# Mutating a nanobody against the UPF0178 protein HMPREF9488_02140

The target was HMPREF9488_02140, a UPF0178 family protein from Bacillota, possibly just one domain of it. Its binding site was a mostly helical surface mixing hydrophobic and charged side chains.

Target sequence: MRLLIDGDACPNKEEVKNLAQKYGIEMIVFADYAHLLEDDYYHVVHCEVGRDSVDMQIINQARPYDLVVTQDYGLASLLLGKQVKVIHVSGMIINIDNIDQLLMSRYISAKQRRAQKHLKGPSKRTLEIKNKFLNTLENLLENKDII

Starting nanobody: EVQLVESGGGLVQPGGSLRLSCAASGRTSSLLVMAWFRQAPGQEREFVAGIVVNSGSTLYADSVRGRFTNSRDNSKNTLYLQMNSLRAEDTAVYYCAAEDPLSYNSDDDGPNMAYWGQGTLVTVSS

The two are predicted to dock like this:
Amino acid sequence: MRLLIDGDACPNKEEVKNLAQKYGIEMIVFADYAHLLEDDYYHVVHCEVGRDSVDMQIINQARPYDLVVTQDYGLASLLLGKQVKVIHVSGMIINIDNIDQLLMSRYISAKQRRAQKHLKGPSKRTLEIKNKFLNTLENLLENKDII
Amino acid sequence: EVQLVESGGGLVQPGGSLRLSCAASGRTSSLLVMAWFRQAPGQEREFVAGIVVNSGSTLYADSVRGRFTNSRDNSKNTLYLQMNSLRAEDTAVYYCAAEDPLSYNSDDDGPNMAYWGQGTLVTVSS
């Protein structure tokens, strides 16, 4: 199992790295050239500038039973078709049992989300969400043989 | 590039039924979701029903659940909306729409349908 990171979506890369090192997991970060990332542990795949080029590289390089961190349900749907494991940046595991509902929920709430943009700024990551994400990720990395 | 063409709109009495069709052509193999939206006069366009292309899973707006059935014929690349027990508030222009998985994929802004049809008018009136 390798850990593949959508570099545009994943906050907390240092904590993710620490977990990958703890469990001996190869870590690959996909980021466009506008992000100047280097590290002694994880490998950086530099993609052309543009959100879609990172997603395309992840899809092309992912293998069955890899684990991908992303916030994009469209990308997640394609990865699940390749037997790739997916965790959302919120700590939610994305799988065959929930992906369709996740995709469709975006359409039901789109009117509410548009109406609320004037009342709320961009979503912020709470400590609770961060802890859920890191705890769930750690459990997946610890149990890597149970794909 | 995908083209969507709706048909089947018309005038129907309250309690009646109508079946809308959406024929998809072009590069349809990459489509993730196909959906129906509607827009009544003076209102914002709203989601009606959606279907995940690969699995056939469907979701309905609460206002149409139990009355409308969304289905797809994969061999014909055609999306259907069977509308039963029609009410005056169902009067609207109905649009077929489709999402490509990589054309717009940020959950912060919500889904943006990559392709839209021209619409078909449904009028429910006695």
């Amino acid at each position: 199992m390798r850990l593949l990171i959508d570099g545009d979506a994943c906050p907390n890369k240092e904590e993710v790295k620490n977990l990958a090192q703890k469990y001996g997991i190869e870590m690959i970060v996909f980021a466009d050239y506008a992000h100047l990332l280097e590290d002694d542990y994880y490998h950086v795949v530099h993609c052309e500038v543009g959100r879609d080029s990172v997603d395309m590289q992840i899809i092309n390089q992912a293998r069955p039973y890899d684990l991908v961190v992303t916030q994009d349900y469209g990308l997640a749907s394609l990865l699940l078709g390749k037997q790739v494991k997916v965790i959302h940046v919120s700590g939610m595991i994305i799988n065959i049992d929930n992906i369709d509902q996740l995709l469709m929920s975006r359409y039901i709430s789109a009117k509410q989300r548009r109406a609320q943009k004037h009342l709320k700024g961009p979503s912020k990551r709470t400590l609770e969400i961060k802890n859920k994400f890191l705890n769930t990720l750690e459990n997946l990395l610890e149990n890597k043989d149970i794909i | 590039e995908v083209q969507l063409v709706e048909s089947g709109g018309g005038l129907v009495q309250p309690g009646g039924s109508l079946r809308l069709s959406c024929a998809a052509s072009g590069r349809t193999s990459s489509l993730l979701v196909m959906a129906w939206f509607r827009q009544a006069p003076g209102q914002e366009r709203e989601f009606v029903a959606g279907i995940v292309v690969n699995s056939g899973s469907t979701l309905y707006a609460d206002s149409v659940r139990g009355r409308f059935t969304n289905s797809r014929d994969n061999s014909k690349n055609t999306l259907y909306l069977q509308m039963n027990s029609l009410r005056a508030e169902d009067t609207a222009v109905y649009y077929c729409a489709a999402e490509d998985p990589l054309s717009y994929n940020s959950d912060d802004d919500g889904p943006n349908m990559a392709y839209w049809g021209q619409g078909t008018l449904v009028t429910v009136s006695s």

None of these binders was made or assayed, so every structure and outcome here is a prediction. Numbering runs sequentially along each chain and follows no antibody scheme.

At the start, the nanobody's CDR2 lay against target D100 and M104, its framework touched target Y107, and CDR3 reached target M56, L78 and R106. Each design mutated the running best and was compared with it.

## 1. N54S

N54S, in CDR2, ranked better and became the running best. Neither asparagine nor the smaller serine touched the target consistently, so the contacts did not explain the gain.

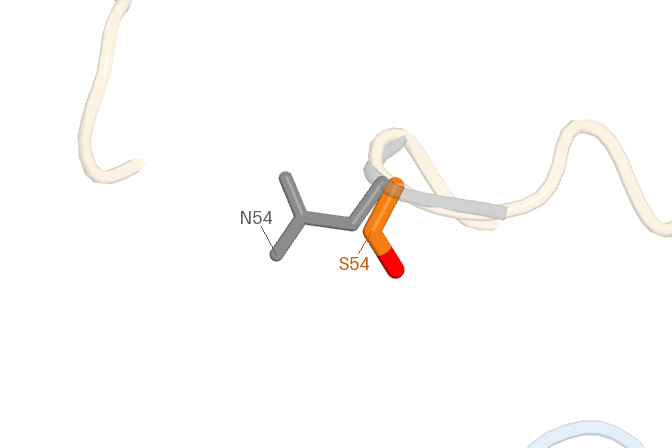
N54S, with no target residue near enough to draw; close-ups show the old side chain in gray, the new in orange and target residues in blue. The close-ups each come from a single predicted structure, whose polar contacts are dashed; the discussion ignores those that don't recur across predictions.

## 2. E99Y and Y104E

With E99Y and Y104E in CDR3, the ranking hardly moved, and the running best stayed. Binder E99 had formed a salt bridge with target R106 and a hydrogen bond to target Y107, whereas tyrosine rested on target G74. Binder Y104 had leaned on target R51, which glutamate only grazed. Binder D107 also lost its backbone hydrogen bond to target R113. New packing may have offset these losses.

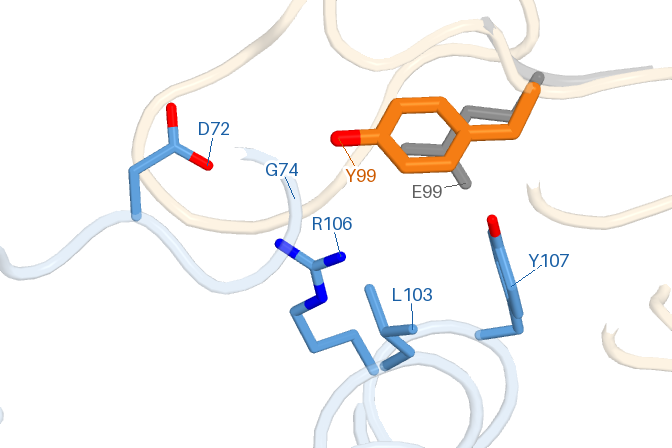
E99Y among target D72, G74, L103, R106 and Y107.

## 3. L59I and E99I

L59I in CDR2 and E99I in CDR3 came out far behind in the prediction and were dropped. No reliable pose emerged. Binder L59 had packed against target M104 and I108, a fit that isoleucine's earlier branch might disturb, and isoleucine at 99 could not pair with target R106. Either mutation could have been responsible.

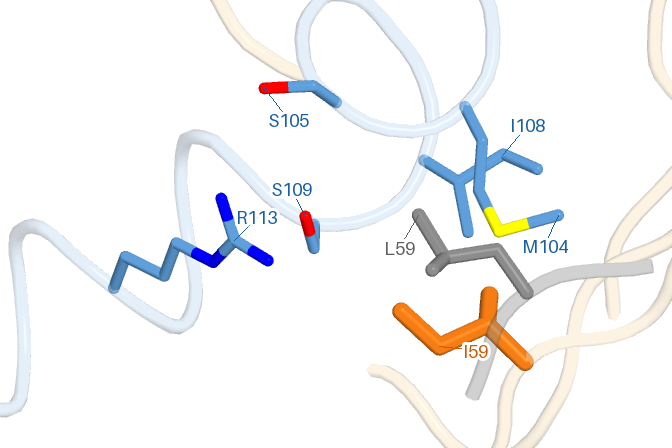
L59I near target M104, I108 and their neighbors.

## 4. S57R and L102H

The design carrying S57R in CDR2 and L102H in CDR3 ranked far worse and was discarded. Arginine still touched target D100, but lost serine's hydrogen bond and formed no salt bridge. The more polar histidine gave up leucine's hydrophobic contacts with target M56 and L78, merely brushing target D52. Binder V33 also came off target M104.

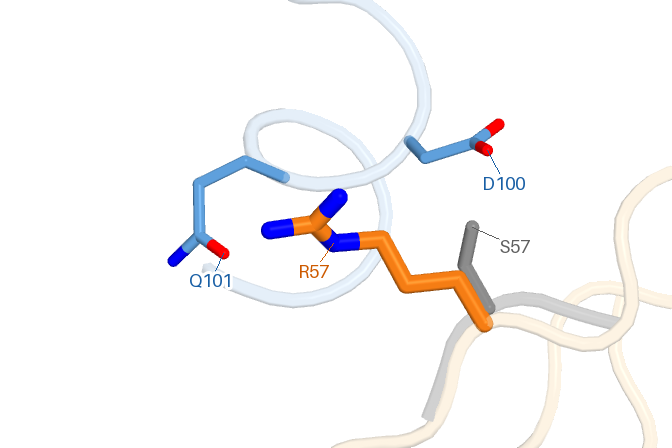
S57R beside target D100 and Q101.

## 5. L102G

L102G, at the same CDR3 position, ranked worse and was not kept. Leucine had covered target M56 and L78, while glycine made no lasting contact. This single mutation suggested that the patch favored a hydrophobic side chain, although glycine's flexibility might also have hurt.

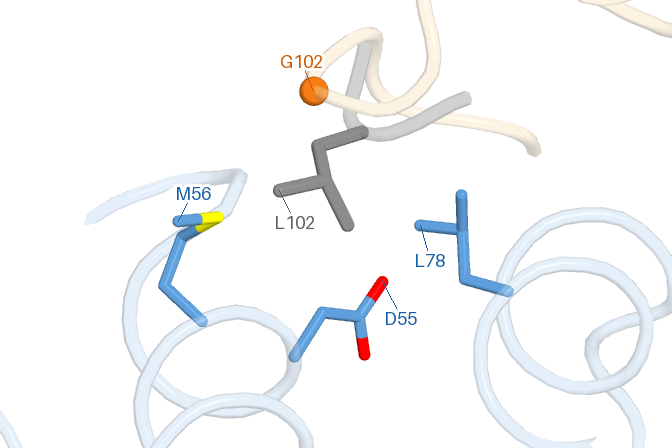
L102G with target D55, M56 and L78.

## 6. S55K and N105E

Combining S55K in CDR2 with N105E in CDR3 put the design far behind in the prediction, so the running best stood. Binder S55 had hydrogen-bonded to target D100, and binder N105 had only skimmed target R51 and R106. Both new charges looked complementary to those neighbors, yet no dependable pose was found to show what either did.

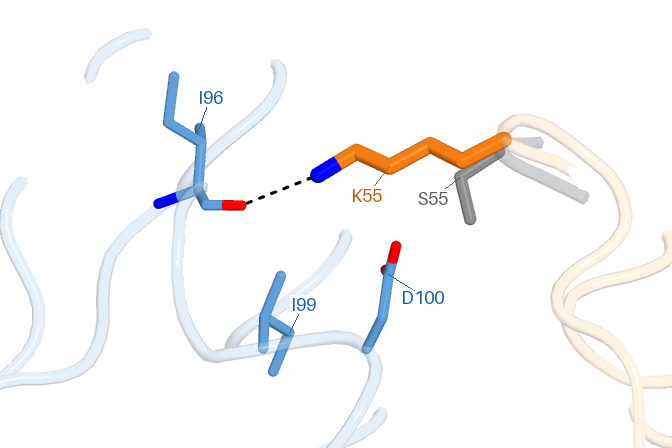
S55K near target I96, I99 and D100.

## 7. I51P

I51P, in CDR2, ranked far worse and was rejected. The isoleucine had scarcely touched target M104, but the mutant could not be placed with confidence. Proline lacks a backbone NH and restricts backbone angles, so it probably distorted the strand supporting the loop.

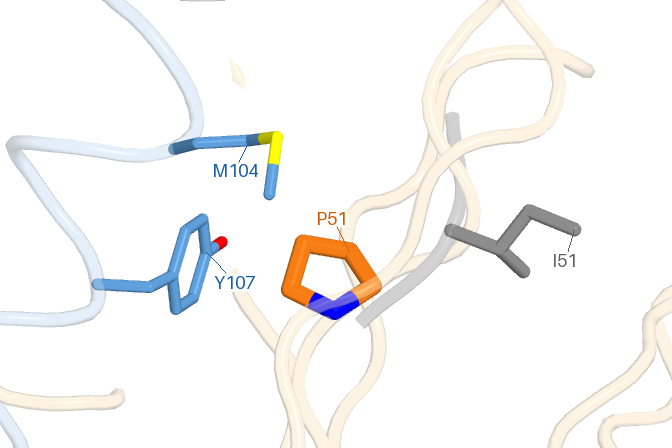
I51P with target M104 and Y107.

## 8. L32F and P101L

L32F in CDR1 with P101L in CDR3 came out far behind in the prediction and was dropped. Phenylalanine kept leucine's contact with target L103 and added target G74 and L78. Leucine at 101 spread from proline's partner, target L78, onto target D55, M56, G74 and L75. However, the pose shifted, breaking the hydrogen bond from binder E99 to target Y107 and pulling binder L102 off target L78. The added bulk seemed to displace useful contacts.

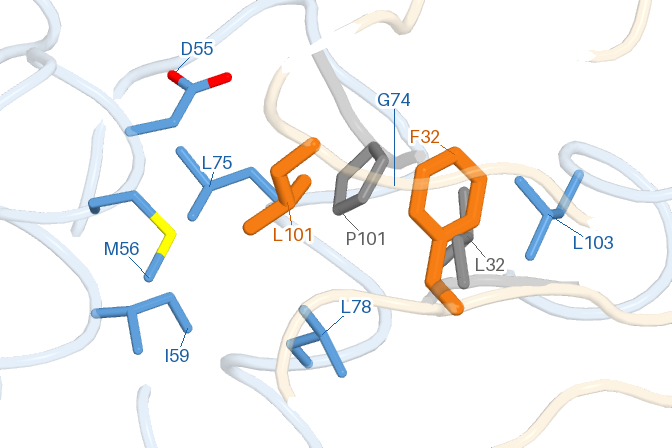
P101L and L32F near target M56, G74, L78 and L103, with the old binder laid onto the new pose.

## 9. G50D

The CDR2 mutation G50D ranked far worse and was discarded. Glycine had sat just within reach of target M104, and aspartate left no credible pose. A likely reason was that it pushed both bulk and charge into a tight, hydrophobic spot.

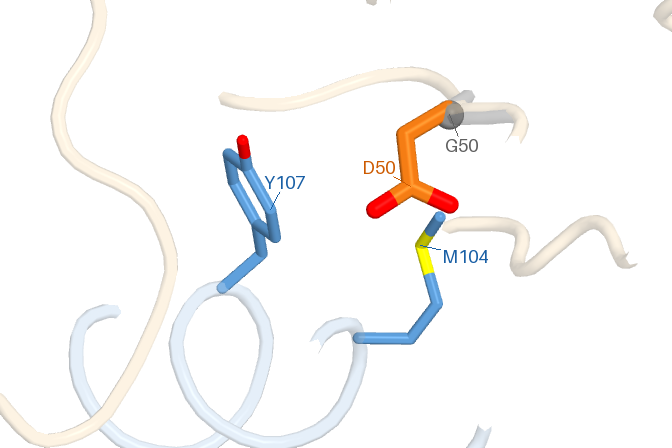
G50D near target M104 and Y107, with the variant laid onto the earlier design's pose.

## 10. E99R and P101I

E99R and P101I, both in CDR3, ranked worse and were not kept. The salt bridge to target R106 gave way to two positive charges close together, a probable repulsion. Isoleucine kept proline's contact with target L78 and added target G74. The nanobody shifted, gaining contacts with target Q112 while binder L32, V33 and L102 left target L103, Y107 and L78, respectively.

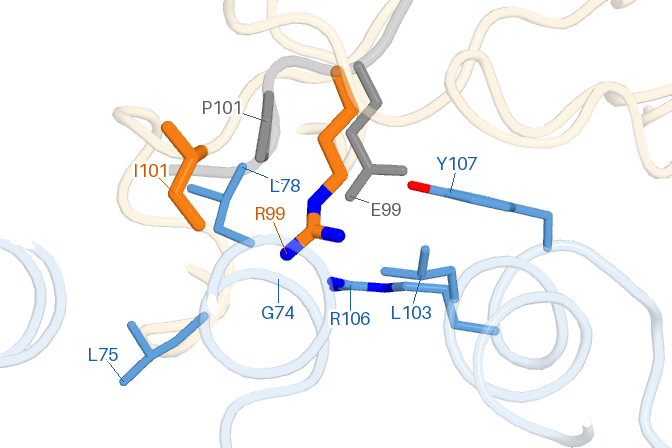
P101I and E99R near target G74, L78, R106 and Y107.

## 11. E99D and Y104F

E99D and Y104F, both in CDR3, came out ahead in the prediction, and this design became the running best. The shorter aspartate kept the salt bridge to target R106, though not the hydrogen bond to target Y107. In a shifted pose, the ring at binder 104 left target R51 and settled among target Y73, G74, L103 and R106. That snug aromatic packing plausibly outweighed the losses, which included binder L102's contact with target L78, but neither mutation was tried alone.

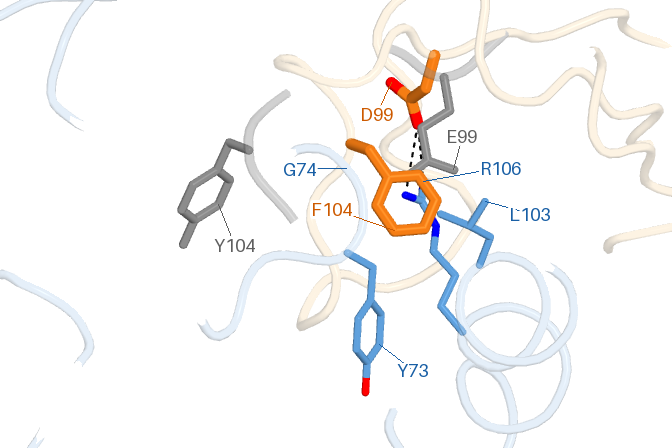
Y104F and E99D with target Y73, G74, L103 and R106, the old binder laid onto the new pose.

## 12. S106D

S106D, in CDR3, ranked worse and was dropped. Serine had packed against target Y73 and hydrogen-bonded to its backbone, while aspartate kept only the packing. A carboxylate cannot donate a hydrogen bond as a hydroxyl can, which may explain the decline. A new salt bridge between binder D109 and target R114 did not make up for it.

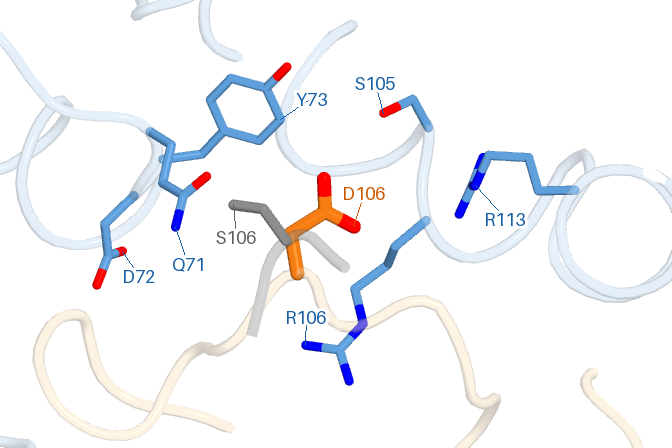
S106D near target Q71, D72, Y73 and R113.

## 13. L32I and D99S

Pairing L32I in CDR1 with D99S in CDR3 left the design far behind in the prediction, and the running best held. Leucine's packing on target L103 dwindled to glancing contacts with isoleucine. Serine lost the salt bridge to target R106 and only brushed target Y107. Binder V33 and V52 also slipped off target M104 and L103, respectively, so the damage may have been shared between polar and hydrophobic contacts.

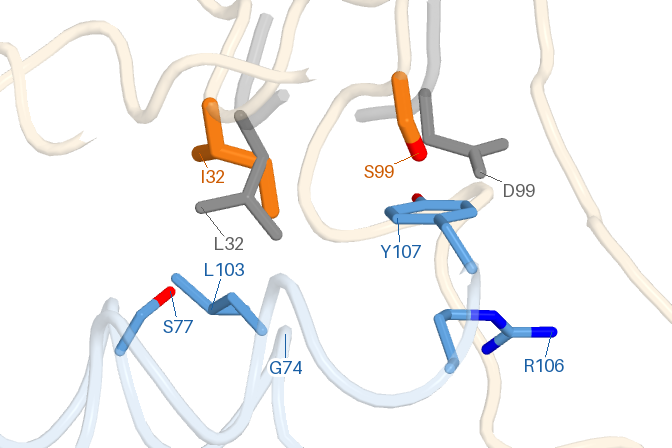
L32I and D99S near target G74, L103, R106 and Y107.

## 14. S57G and P101V

S57G in CDR2 and P101V in CDR3 ranked far worse and were discarded, despite added contacts with target Y107. Glycine lost serine's hydrogen bond and packing with target D100. Valine touched target L78 as proline had, but could not constrain the backbone in the same way. The missing bond, looser loops or both may have mattered.

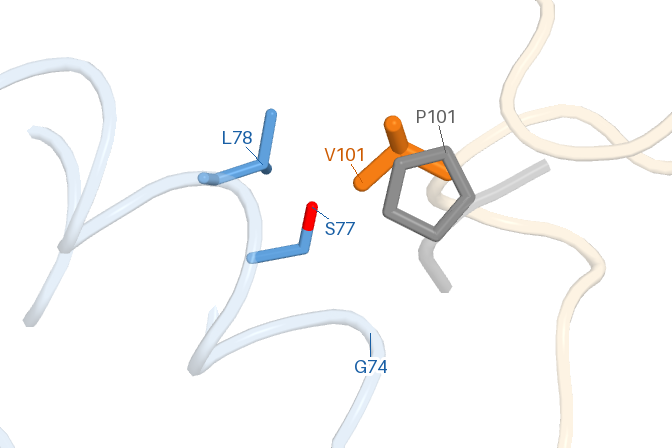
P101V beside target G74, S77 and L78.

## 15. F104Y and P111D

F104Y and P111D, both in CDR3, ranked better and were carried forward as the running best. The restored tyrosine kept phenylalanine's packing on target Y73, G74, L103 and R106 and added a hydrogen bond to the backbone of target L103, presumably through its hydroxyl. Binder V33 also gained contact with target L103. Proline at 111 had only grazed target R114, and aspartate had no steady partner. The hydrogen bond offered the clearest explanation, but a contribution from P111D could not be excluded.

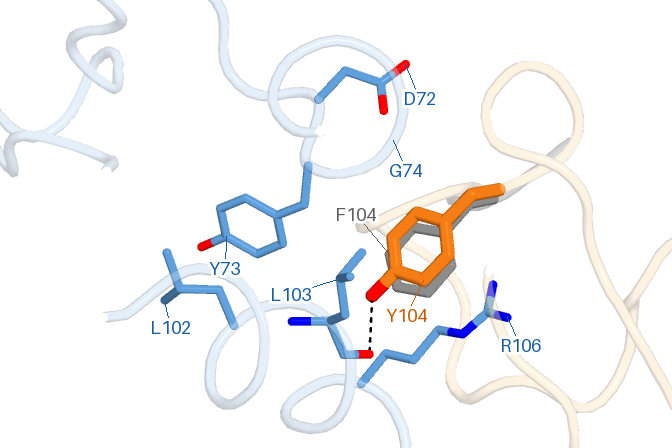
F104Y among target Y73, G74, L103 and R106.

## 16. G50V and P101K

With G50V in CDR2 and P101K in CDR3, the design came out behind in the prediction and was not kept. Valine packed on target M104 and Y107, where glycine had made little contact. Lysine retained proline's contact with target L78 but not G74. Meanwhile, binder V33 lost target L103 and M104, and binder Y104 lost target Y73. Filling the space at 50 may have pried neighboring contacts apart, or the charge at 101 may have suited its nonpolar surroundings poorly.

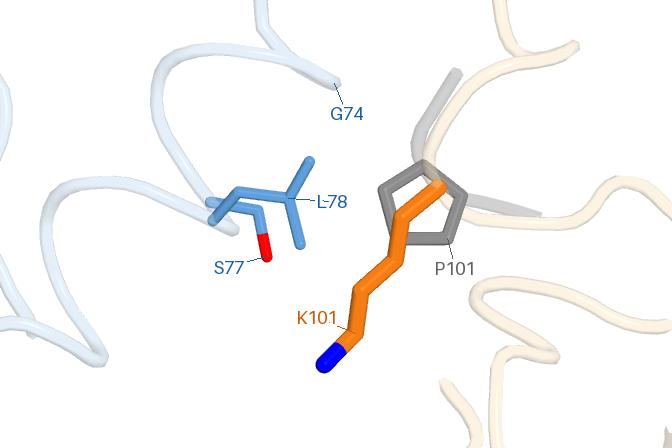
P101K beside target G74, S77 and L78.

## 17. A35L

A35L, in CDR1, ranked far worse and was rejected. Both alanine and leucine packed on target Y107, but with leucine the pose shifted. Binder V33 and D99 gained contacts with that tyrosine, while binder F37 lost it, binder V33 left target M104, and binder Y104 left target Y73. Alanine had apparently filled the available room already.

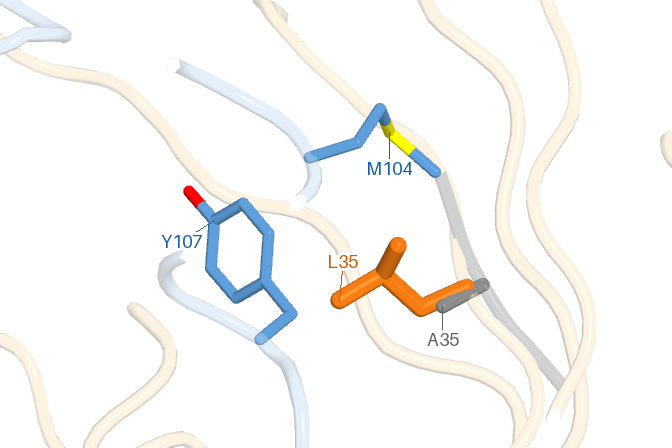
A35L against target M104 and Y107.

## 18. D109G

D109G, in CDR3, ranked about the same, so the running best was retained. Aspartate had only skimmed target R106, Y107, A110 and R113, and glycine was similarly peripheral. Binder S106 lost its hydrogen bond to the target Y73 backbone, and binder M113 came off target Y107, without an evident cost. That cast doubt on the lost bond as the whole explanation for S106D, where the added charge may also have counted.

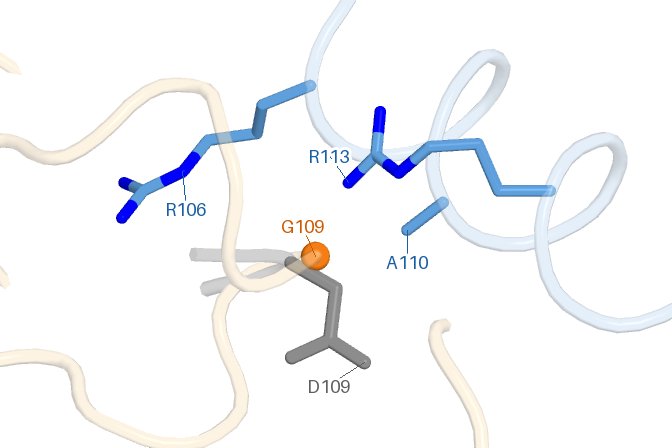
D109G near target R106, A110 and R113.

## The best design and what the target favors

Design 15 was the best overall. It differed from the start by N54S, E99D and P111D, with position 104 back to tyrosine. It ranked far better than the start, although its predicted interface was only moderately confident.

Final nanobody: EVQLVESGGGLVQPGGSLRLSCAASGRTSSLLVMAWFRQAPGQEREFVAGIVVSSGSTLYADSVRGRFTNSRDNSKNTLYLQMNSLRAEDTAVYYCAADDPLSYNSDDDGDNMAYWGQGTLVTVSS

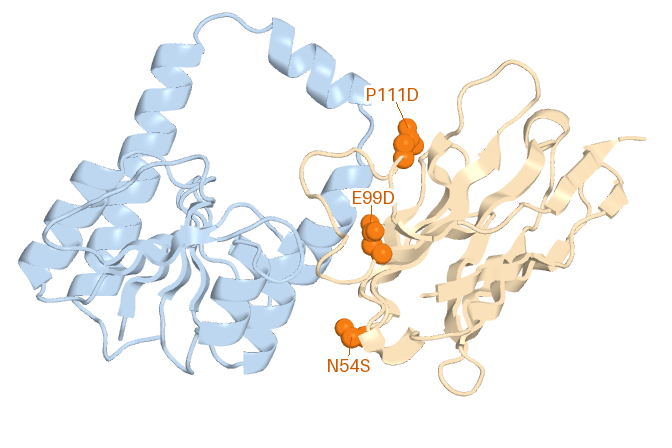
The whole final complex, with the target in pale blue, the binder in pale orange and side chains that differ from the start as orange spheres.

The predictions favored a closely fitted hydrophobic interface. Binder L32, V33, V52 and L59 covered target L103 and M104, while binder A35, F37, F47 and M113 surrounded target Y107. In CDR3, they favored proline at 101 against target G74 and L78, leucine at 102 against target M56 and L78, and an aromatic ring at 104 among target Y73, G74, L103 and R106. Tyrosine there could also bond to the target backbone.

For polar contacts, they favored small hydroxyl side chains, with binder S55 and S57 facing target D100 and binder S106 beside target Y73. An acid at binder 99 paired with target R106, though one design with tyrosine there held level. The preferences at 32, 55, 57, 59, 99, 101 and 104 rested on paired mutations and were less certain.

The predictions argued against enlarging binder G50 or A35, placing proline at 51, stripping the side chain from 102, or putting aspartate at 106. Extra bulk that made new contacts often cost existing ones, so the target appeared to favor side chains that fitted the space available.